# Varying a minibinder against the movement and silencing protein TGBp1

The surface covered by this binder combines helices, which present both hydrophobic and polar side chains, with neighbouring loops that offer backbone hydrogen bonds. It belongs to the movement and silencing protein TGBp1 of Strawberry mild yellow edge-associated virus.

Target sequence: MVEFTKRLLLERNFERTNRPITGPIVVHAVAGAGKSSVINTVSLTFQLICWTTLPEEKASFNCLHLRHLDGPAFPGAFVDEYQLADTDLSEAAFLFGDPLQYPGPAAQVPHFVKLFSHRCGLNSASLIRELGIAFEASKLDSVQHLDPYSSDPEGTILAFEPEVQAALASHSLDFLCLDEFRGKQWPVCTLYVSTKNLCDLDRPSVYVALTRHYERLLIMSFDAADTSA

Starting minibinder, 78 residues: MSILKVMKYEYPEHFEKFKEWLENVGYEMEYNEETGKYEVEFFPTERFKQLMAKYGIDPGDMLQQIKDSLIVYAELNQ

Predicted complex (target, then binder):
């Protein structure tokens, strides 16, 4: 089981880091990299129960093969989103996570990492790399910067800045806040931000917001200096 | 073999929630002798895509999980 999973990770283009294995094997993957496919394949092949730290509601929609972890990990267990756990995981065989999307205080340096997303697109990946985050993709997406005063939003509206949220509410626009859009995906999203200089914003929030669409993203900036653009 | 039968066997907790939308996914499956692996192609309807978007789920991610189940099921029944 352990050797099969290590081989499967390499076959699925996960990269081995230089961290020596002395306990549970830690695996990080960006969203859409295929982490769930590895877990599913091992679970089905060995009839293994796999665990998640995510709330029951999110587990039931996003993770078909996982049970919610209530306590310490069983010997040889697979635990997904391990970095959110507040219990003893030292007996686990594998710890999987996406700490960029689900940050947690228990995050470790990984033994295996995959930074290539099959879901996210080239244009989003370019913006994410400008934030100093290692992220790769090959799928085409559409990312457009638009003027919020002359353009209409499309699809699911996202806003994580309180002053932007207040502006949207004052115009009777419905939007999702960070906690509502984290972990979910839509074909088309419209992100409202205070500035087009995304590097000036909360980097984890921008990262999560840039990874919600799988076809198109419209970025609407209320930049005070951008009133001329 | 139908996606509903596989989902009912492999994912009984989710089957009742997703039954309607799973009926909206066609597939073809064949063994590739060059790679020694099964290949699966999906033909999801617009209804399936609309339901995935309603719940904020990437249809590619959901279909990949269904694909994993179809492949293991085919291998166990060889």
């Amino acid at each position: 089981m352990v050797e099969f999973t290590k081989r499967l990770l390499l076959e699925r283009n996960f990269e081995r880091t230089n961290r020596p294995i002395t306990g549970p094997i830690v695996v990080h993957a960006v969203a859409g990299a295929g982490k769930s496919s590895v877990i599913n394949t091992v679970s089905l092949t060995f009839q293994l129960i796999c665990w998640t730290t995510l709330p029951e509601e999110k587990a039931s929609f996003n993770c078909l093969h996982l049970r919610h972890l209530d306590g310490p990990a069983f010997p040889g267990a697979f635990v997904d989103e391990y970095q959110l756990a507040d219990t003893d995981l030292s007996e686990a065989a594998f710890l999987f996570g996406d700490p960029l999307q689900y940050p947690g205080p228990a995050a470790q340096v990984p033994h295996f990492v995959k930074l290539f997303s099959h879901r996210c697109g080239l244009n989003s990946a370019s913006l994410i790399r400008e934030l100093g985050i290692a992220f790769e993709a090959s799928k085409l997406d559409s990312v457009q910067h638009l003027d919020p005063y002359s353009s209409d939003p499309e699809g699911t509206i996202l806003a994580f800045e309180p002053e932007v949220q207040a502006a949207l509410a004052s115009h009777s626009l419905d939007f999702l806040c960070l906690d509502e859009f984290r972990g979910k995906q839509w074909p088309v999203c419209t992100l409202y931000v205070s500035t087009k200089n995304l590097c000036d914003l909360d980097r984890p929030s921008v990262y999560v917001a840039l990874t919600r669409h799988y076809e198109r993203l419209l970025i609407m900036s209320f930049d005070a200096a951008d009133t001329s653009a | 073999m139908s996606i509903l039968k596989v989902m009912k066997y492999e994912y009984p907790e989710h089957f009742e929630k997703f039954k309607e939308w799973l009926e909206n996914v066609g597939y073809e499956m064949e063994y590739n002798e060059e790679t020694g692996k099964y290949e699966v192609e999906f033909f999801p309807t617009e209804r399936f895509k609309q339901l995935m978007a309603k719940y904020g789920i990437d249809p590619g991610d959901m279909l990949q999980q269904i694909k994993d189940s179809l492949i293991v099921y085919a291998e166990l029944n060889q």

Nothing here was measured experimentally; all structures and binding effects are computational predictions. In each trial, a script mutated the best design so far, called the template, and the variant was ranked against it.

## Trial 1: Tyr11 to Val

Tyr11, in a binder loop, rested against target Leu64. Changing it to Val sharply decreased the binder's predicted affinity. The variant could not be placed reliably on the target, perhaps because a short, branched side chain cannot fill the space of an aromatic ring.

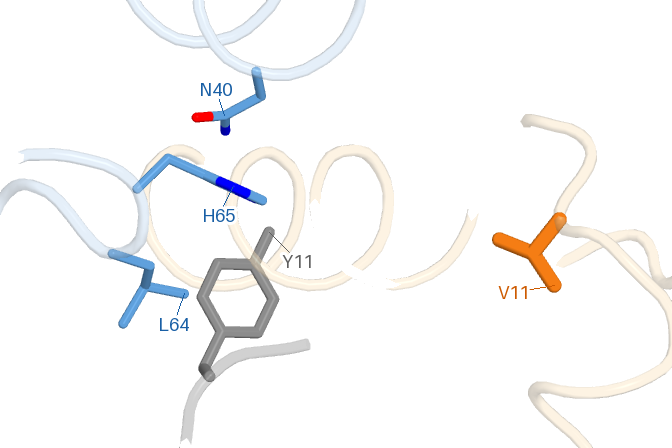
Tyr11 to Val overlaid on the template's pose near target Asn40, Leu64 and His65, with the old side chain gray, the new one orange and target residues blue. The close-ups each come from a single predicted structure, whose polar contacts are dashed; a bond that most other predictions lack is treated as absent in the text.

## Trial 2: Pro59 to Leu

Pro59, at the start of binder helix 4, lay against target Tyr214. In the screen, Leu here was predicted to weaken binding greatly. No dependable bound arrangement emerged. Proline restricts the backbone, so it may have set the turn from loop into helix.

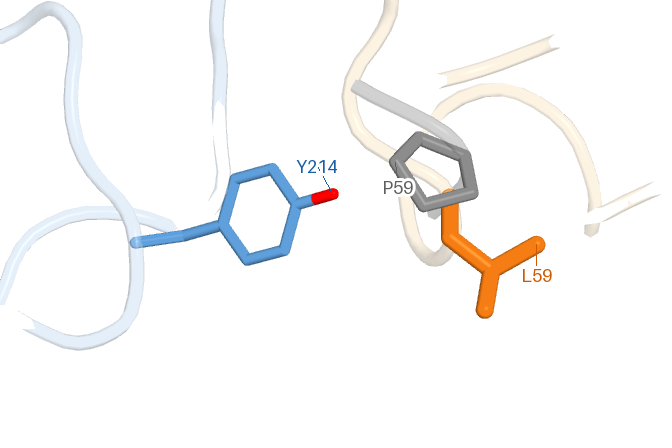
Pro59 to Leu, with target Tyr214.

## Trial 3: Pro59 to Ile

The same binder proline, beside target Tyr214, became Ile. In the model, this variant looked like a far worse binder than the template. Its placement was again uncertain, suggesting that hydrophobic bulk could not substitute for proline's shape.

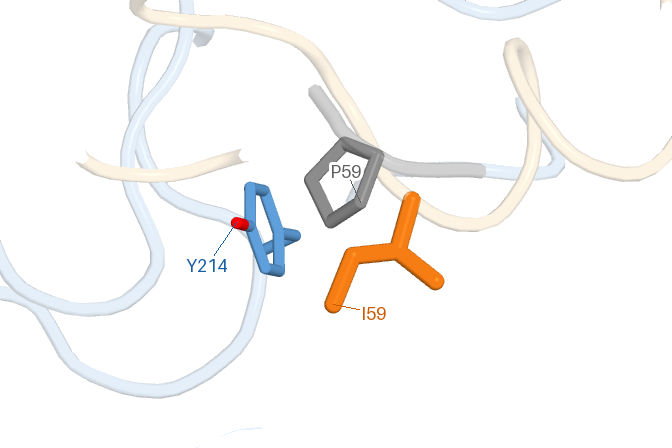
Pro59 to Ile, with target Tyr214.

## Trial 4: Asp58 to Tyr

Asp58, in the binder loop before helix 4, touched target Arg119, Gln185 and Tyr214, and its backbone hydrogen-bonded to that glutamine. The model suggested that Tyr left affinity higher than before.

Tyr58 kept all these contacts, although binder Met7 lost touch with target Leu64. The partners alone did not explain the gain, but a broad ring may have covered them more fully than a small carboxylate, which is costly to bury. This variant became the template.

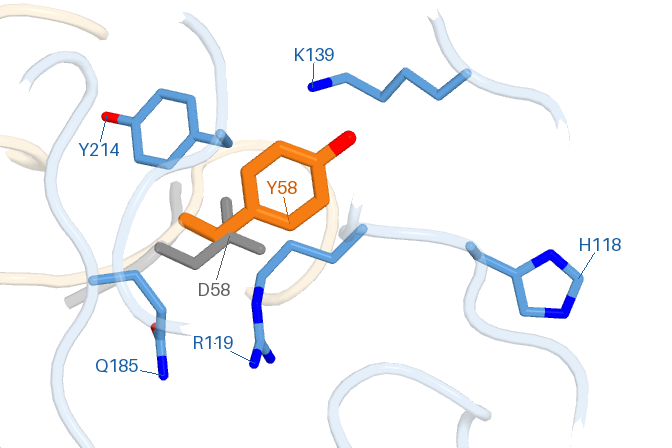
Asp58 to Tyr, with target His118, Arg119, Lys139, Gln185 and Tyr214.

## Trial 5: Ile57 to Met and Asp68 to Phe

Binder loop residue Ile57 shared a backbone hydrogen bond with target Gln185. Asp68, in binder helix 4, formed a salt bridge with target Arg12 and a hydrogen bond with target Ser37. With Met57 and Phe68, the binder was expected to bind far less avidly.

No convincing complex was found. The Phe side chain can make neither of the aspartate's polar interactions, a plausible cause, though the two mutations were not separated.

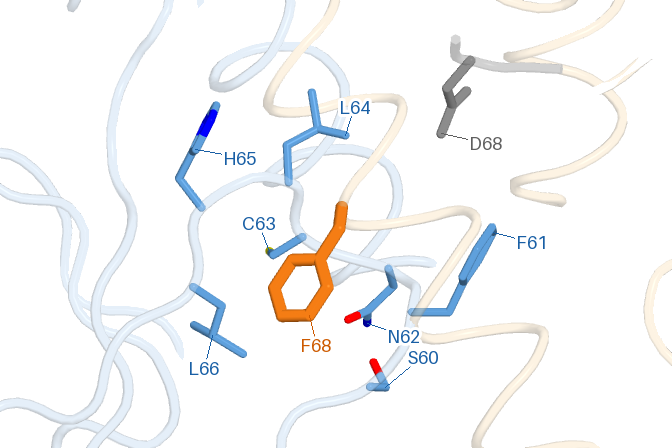
Asp68 to Phe overlaid on the template's pose, with target residues Ser60 through Leu66.

## Trial 6: Glu10 to Phe

Glu10, in binder helix 1, leaned on target Leu44. In the Phe variant, predicted recognition of the target improved over the template.

Phe10 met the same leucine, probably suiting it better than a charged side chain did. Elsewhere, the backbone of binder Ala53 gained a hydrogen bond to target Trp186, binder Val72 reached target Thr45, and binder Gln65 left target Phe61. The mutation was carried forward.

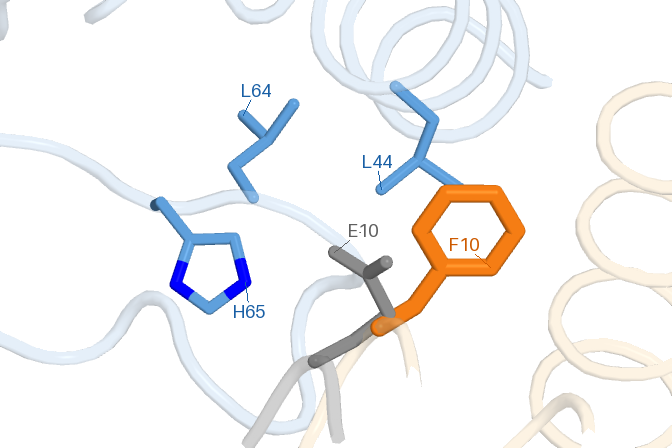
Glu10 to Phe, with target Leu44, Leu64 and His65.

## Trial 7: Phe18 to Trp and Tyr55 to Glu

Phe18, in binder helix 2, contacted target Phe61, while Tyr55, in binder helix 3, only grazed target Lys184. Together, the changes to Trp and Glu increased the computed affinity.

Trp18 lay against target Leu64 instead, and Glu55 remained at the fringe of the lysine, with no salt bridge. Binder Gln65 regained target Phe61, while the new contacts of binder Ala53 and Val72 disappeared, as did a hydrogen bond from binder Tyr11 to target Asn40. The larger ring may have fitted the hydrophobic patch better, but neither mutation can be credited alone. Both entered the template.

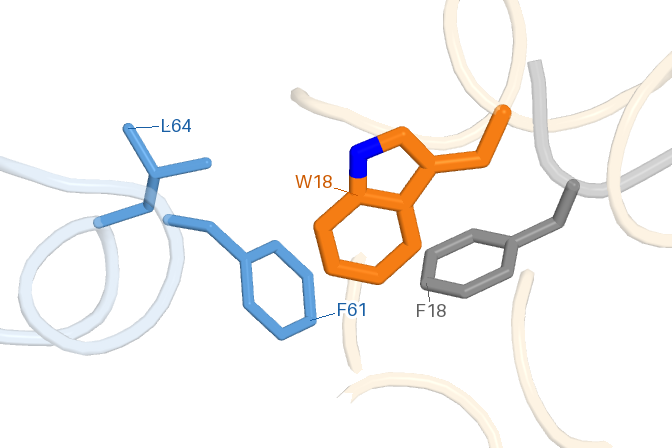
Phe18 to Trp, with target Phe61 and Leu64.

## Trial 8: His14 to Tyr

His14, in binder helix 2, touched target Leu64. Tyr here was predicted to leave binding essentially unchanged. It kept that contact, and binder Asp68 gained a hydrogen bond to target Thr41. Either ring apparently covered the leucine adequately, and the template retained His14.

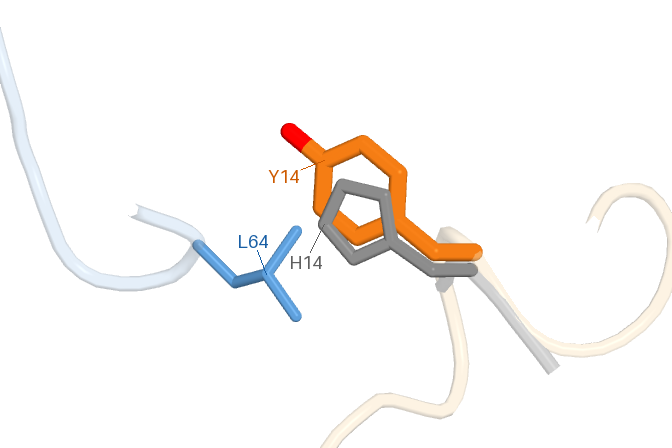
His14 to Tyr, with target Leu64.

## Trial 9: Gln65 to Ser

Gln65, in binder helix 4, rested on target Phe61. The modelled Ser variant looked like neither a better nor a worse binder than the template.

Ser65 only brushed target Asn40 and Phe61. Binder Tyr11 and Asp68 gained hydrogen bonds to target Asn40 and Thr41, respectively, while binder His14 lost target Leu64. These shifts may have cancelled, or the glutamine may have contributed little. The template stood.

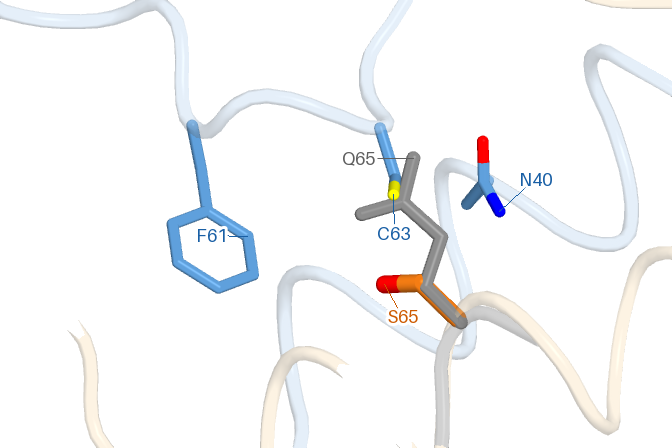
Gln65 to Ser, with target Asn40, Phe61 and Cys63.

## Trial 10: Tyr11 to Phe

In this template, binder Tyr11 lay against target His65. The model suggested that Phe left affinity about where it was, and it was not adopted.

Phe11 touched target Leu44 as well as His65, and binder Gln65 met target Cys63 and hydrogen-bonded to its backbone. Binder His14 lost target Leu64, and binder Ile57 and Met62 lost target Phe61. Considered alongside Val, this result suggested that the ring mattered more than the hydroxyl.

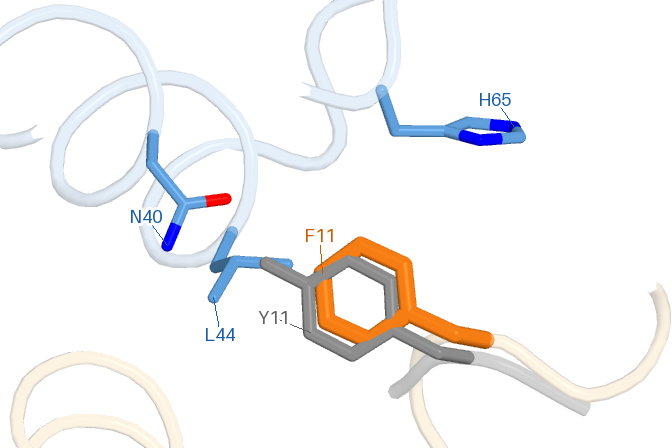
Tyr11 to Phe, with target Asn40, Leu44 and His65.

## Trial 11: Gln65 to Phe

Binder Gln65, next to target Phe61, was replaced by an aromatic residue. With Phe, the binder was expected to bind much as before. The ring reached target Asn40, Phe61 and Asn62, and binder Tyr11 hydrogen-bonded to target His65. Such partly polar surroundings may offer little reward for hydrophobic bulk. Gln65 stayed.

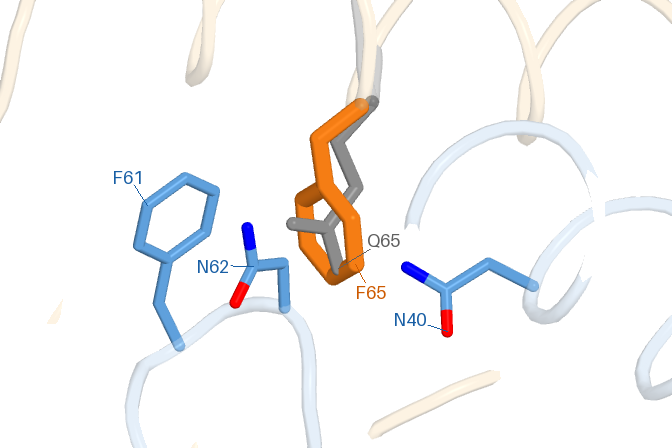
Gln65 to Phe, with target Asn40, Phe61 and Asn62.

## Trial 12: Gln65 to Tyr

Tyr next replaced the binder glutamine that touched target Phe61. Predicted recognition of the target was roughly equal to the template's. Tyr65 contacted target Ser36 and Asn40 instead, and the hydrogen bonds gained in the Ser variant reappeared. The position seemed able to trade partners at little cost, and the template was kept.

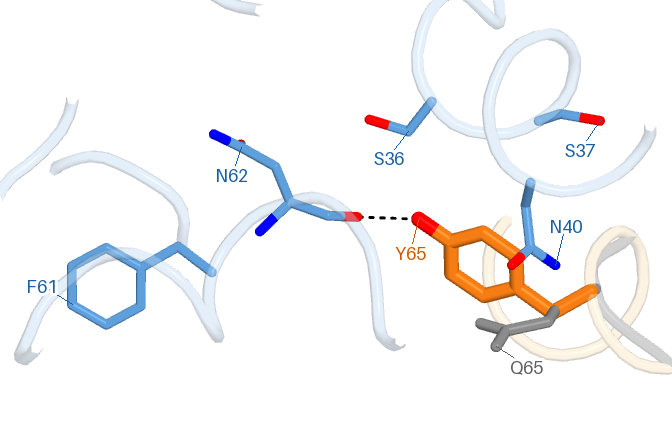
Gln65 to Tyr, with target Ser36, Ser37, Asn40, Phe61 and Asn62.

## Trial 13: Tyr11 to Met and Lys37 to Tyr

Binder Tyr11 touched target His65, and Lys37, in binder strand 2, formed a salt bridge with target Glu11. Changing them to Met and Tyr decreased predicted affinity.

Met11 shifted to target Leu64, which binder His14 no longer touched, and Tyr37 found no lasting partner. Losing the charge pair, the ring at binder position 11, or both could account for the decline. Neither mutation was kept.

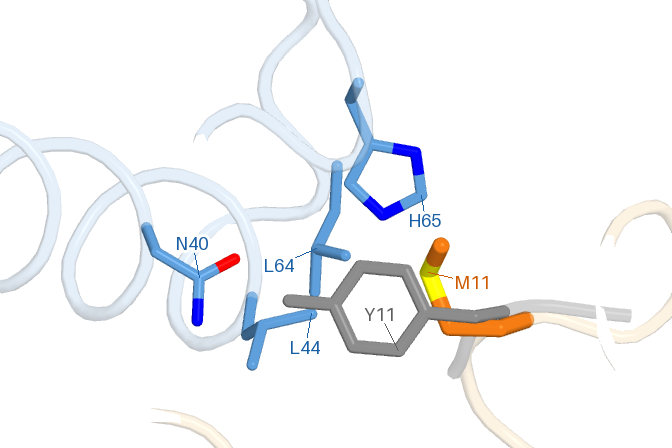
Tyr11 to Met, with target Asn40, Leu44, Leu64 and His65.

## Trial 14: Ala53 to Pro and Gln65 to Asp

Ala53, in binder helix 3, sat against target Pro187, and binder Gln65 against target Phe61. Pro and Asp together were predicted to weaken binding, and were set aside.

Pro53 kept the alanine's contact and added a backbone hydrogen bond to target Trp186. Asp65 moved to target Asn62, and binder Tyr11 hydrogen-bonded to target Asn40. These contacts did not explain the loss. Proline may have strained its helix, or the aspartate's charge may have been poorly accommodated.

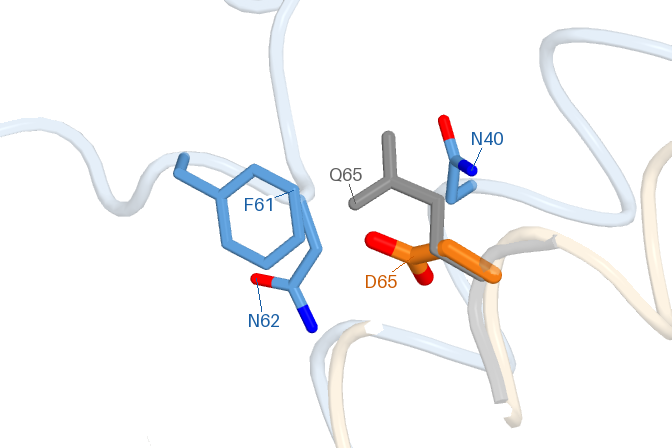
Gln65 to Asp, with target Asn40, Phe61 and Asn62.

## Trial 15: Met62 to Phe

Met62, in binder helix 4, pressed against target Phe61. In the model, the Phe variant looked about as good a binder as the template. The contact persisted, and binder Tyr11 gained a hydrogen bond to target Asn40. Either hydrophobic side chain seemed sufficient, and Met62 remained.

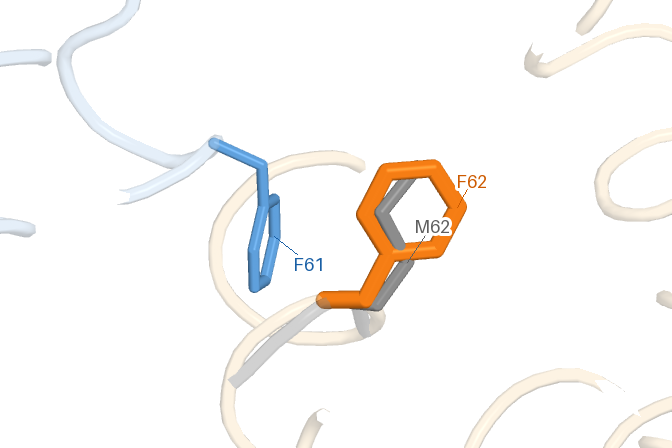
Met62 to Phe, with target Phe61.

## Trial 16: Val72 to Ile

Val72, further along binder helix 4, touched target Leu44. The model suggested that Ile left affinity much the same. Ile72 also reached target Thr41, to which binder Asp68 now hydrogen-bonded. One extra carbon probably buried too little surface to matter, and Val72 was retained.

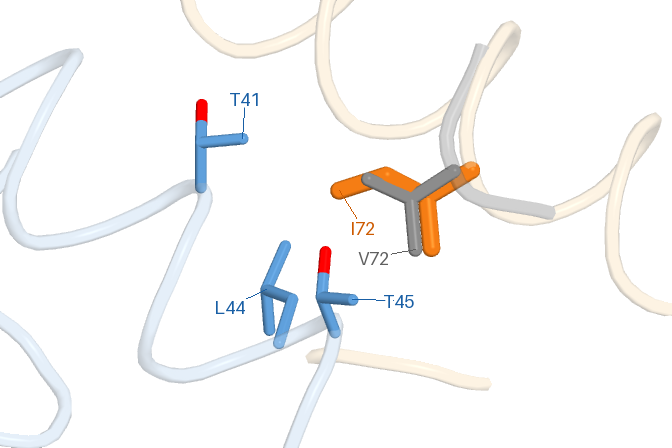
Val72 to Ile, with target Thr41, Leu44 and Thr45.

## Trial 17: Lys37 to Asn and Asp61 to Leu

Binder Lys37 paired with target Glu11, while Asp61, in binder helix 4, skirted target Phe61, Asn62, Arg119 and Gln185. With Asn37 and Leu61, the binder was expected to bind less avidly.

Asn37 made no stable contact, Leu61 met target Asn62, and binder Tyr11 hydrogen-bonded to target Asn40. The broken salt bridge was a likely cause, since both variants replacing Lys37 fared worse, although each carried a second mutation. The template was unchanged.

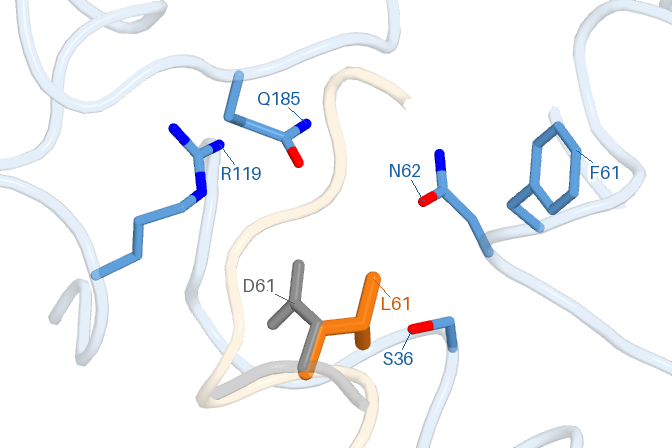
Asp61 to Leu, with target Ser36, Phe61, Asn62, Arg119 and Gln185.

## Trial 18: Gln65 to His

Binder Gln65, still against target Phe61, became His. Computed recognition of the target was on a par with the template's. The histidine kept that contact and hydrogen-bonded to target Asn40, a bond that may simply have replaced one to water. It was not carried forward.

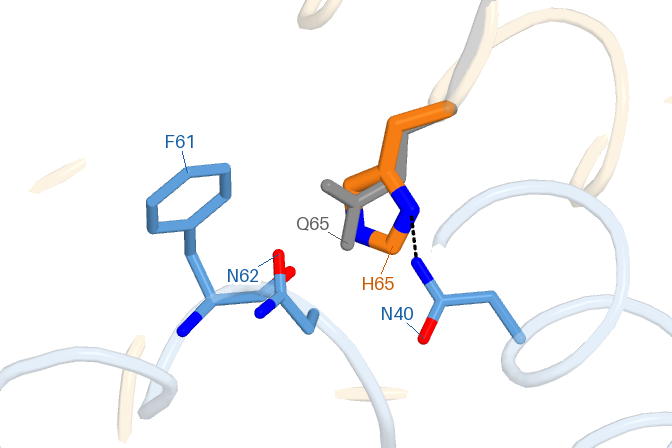
Gln65 to His, with target Asn40, Phe61 and Asn62.

## The design with Phe10, Trp18, Glu55 and Tyr58

The best design overall came from trial 7 and combined Glu10 to Phe, Phe18 to Trp, Tyr55 to Glu and Asp58 to Tyr. It ranked far above the start in predicted binding, and its interface was modelled with confidence.

Final sequence: MSILKVMKYFYPEHFEKWKEWLENVGYEMEYNEETGKYEVEFFPTERFKQLMAKEGIYPGDMLQQIKDSLIVYAELNQ

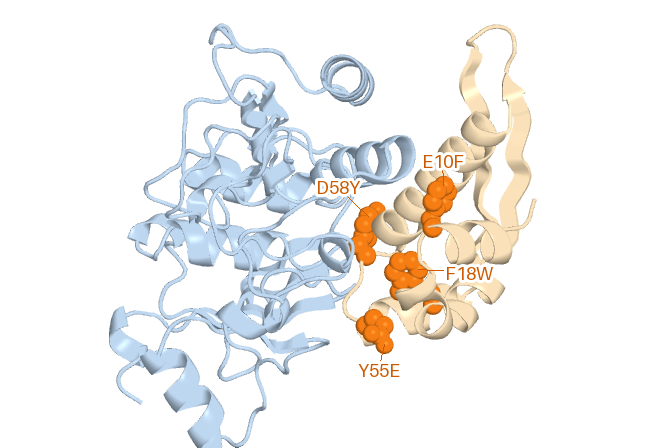
The whole final complex, with the target pale blue, the binder pale orange and side chains that differ from the start as orange spheres.

## What this target wants from a binder

At the target's loops, the predictions favored binder Tyr58 against target Arg119, Gln185 and Tyr214, followed by a rigid Pro59. The backbones of binder Gly56 and Tyr58 hydrogen-bonded to target Gln185.

Around the target's helices, they favored hydrophobic or aromatic cover: binder Phe10 and Val72 on target Leu44, binder His14 and Trp18 on target Leu64, binder Ile57 and Met62 on target Phe61, and a ring at binder position 11 beside target His65. Salt bridges from binder Lys37 to target Glu11 and from binder Asp68 to target Arg12 appeared worth keeping, although the evidence for them, as for Trp18 and Glu55, came from paired mutations.

Within the binder, the predictions argued against Leu or Ile at position 59, Val at 11, and Pro53 combined with Asp65. Position 65 accepted Ser, Phe, Tyr or His without gain, as positions 14, 62 and 72 accepted larger side chains, so additional contacts alone did not ensure stronger predicted binding.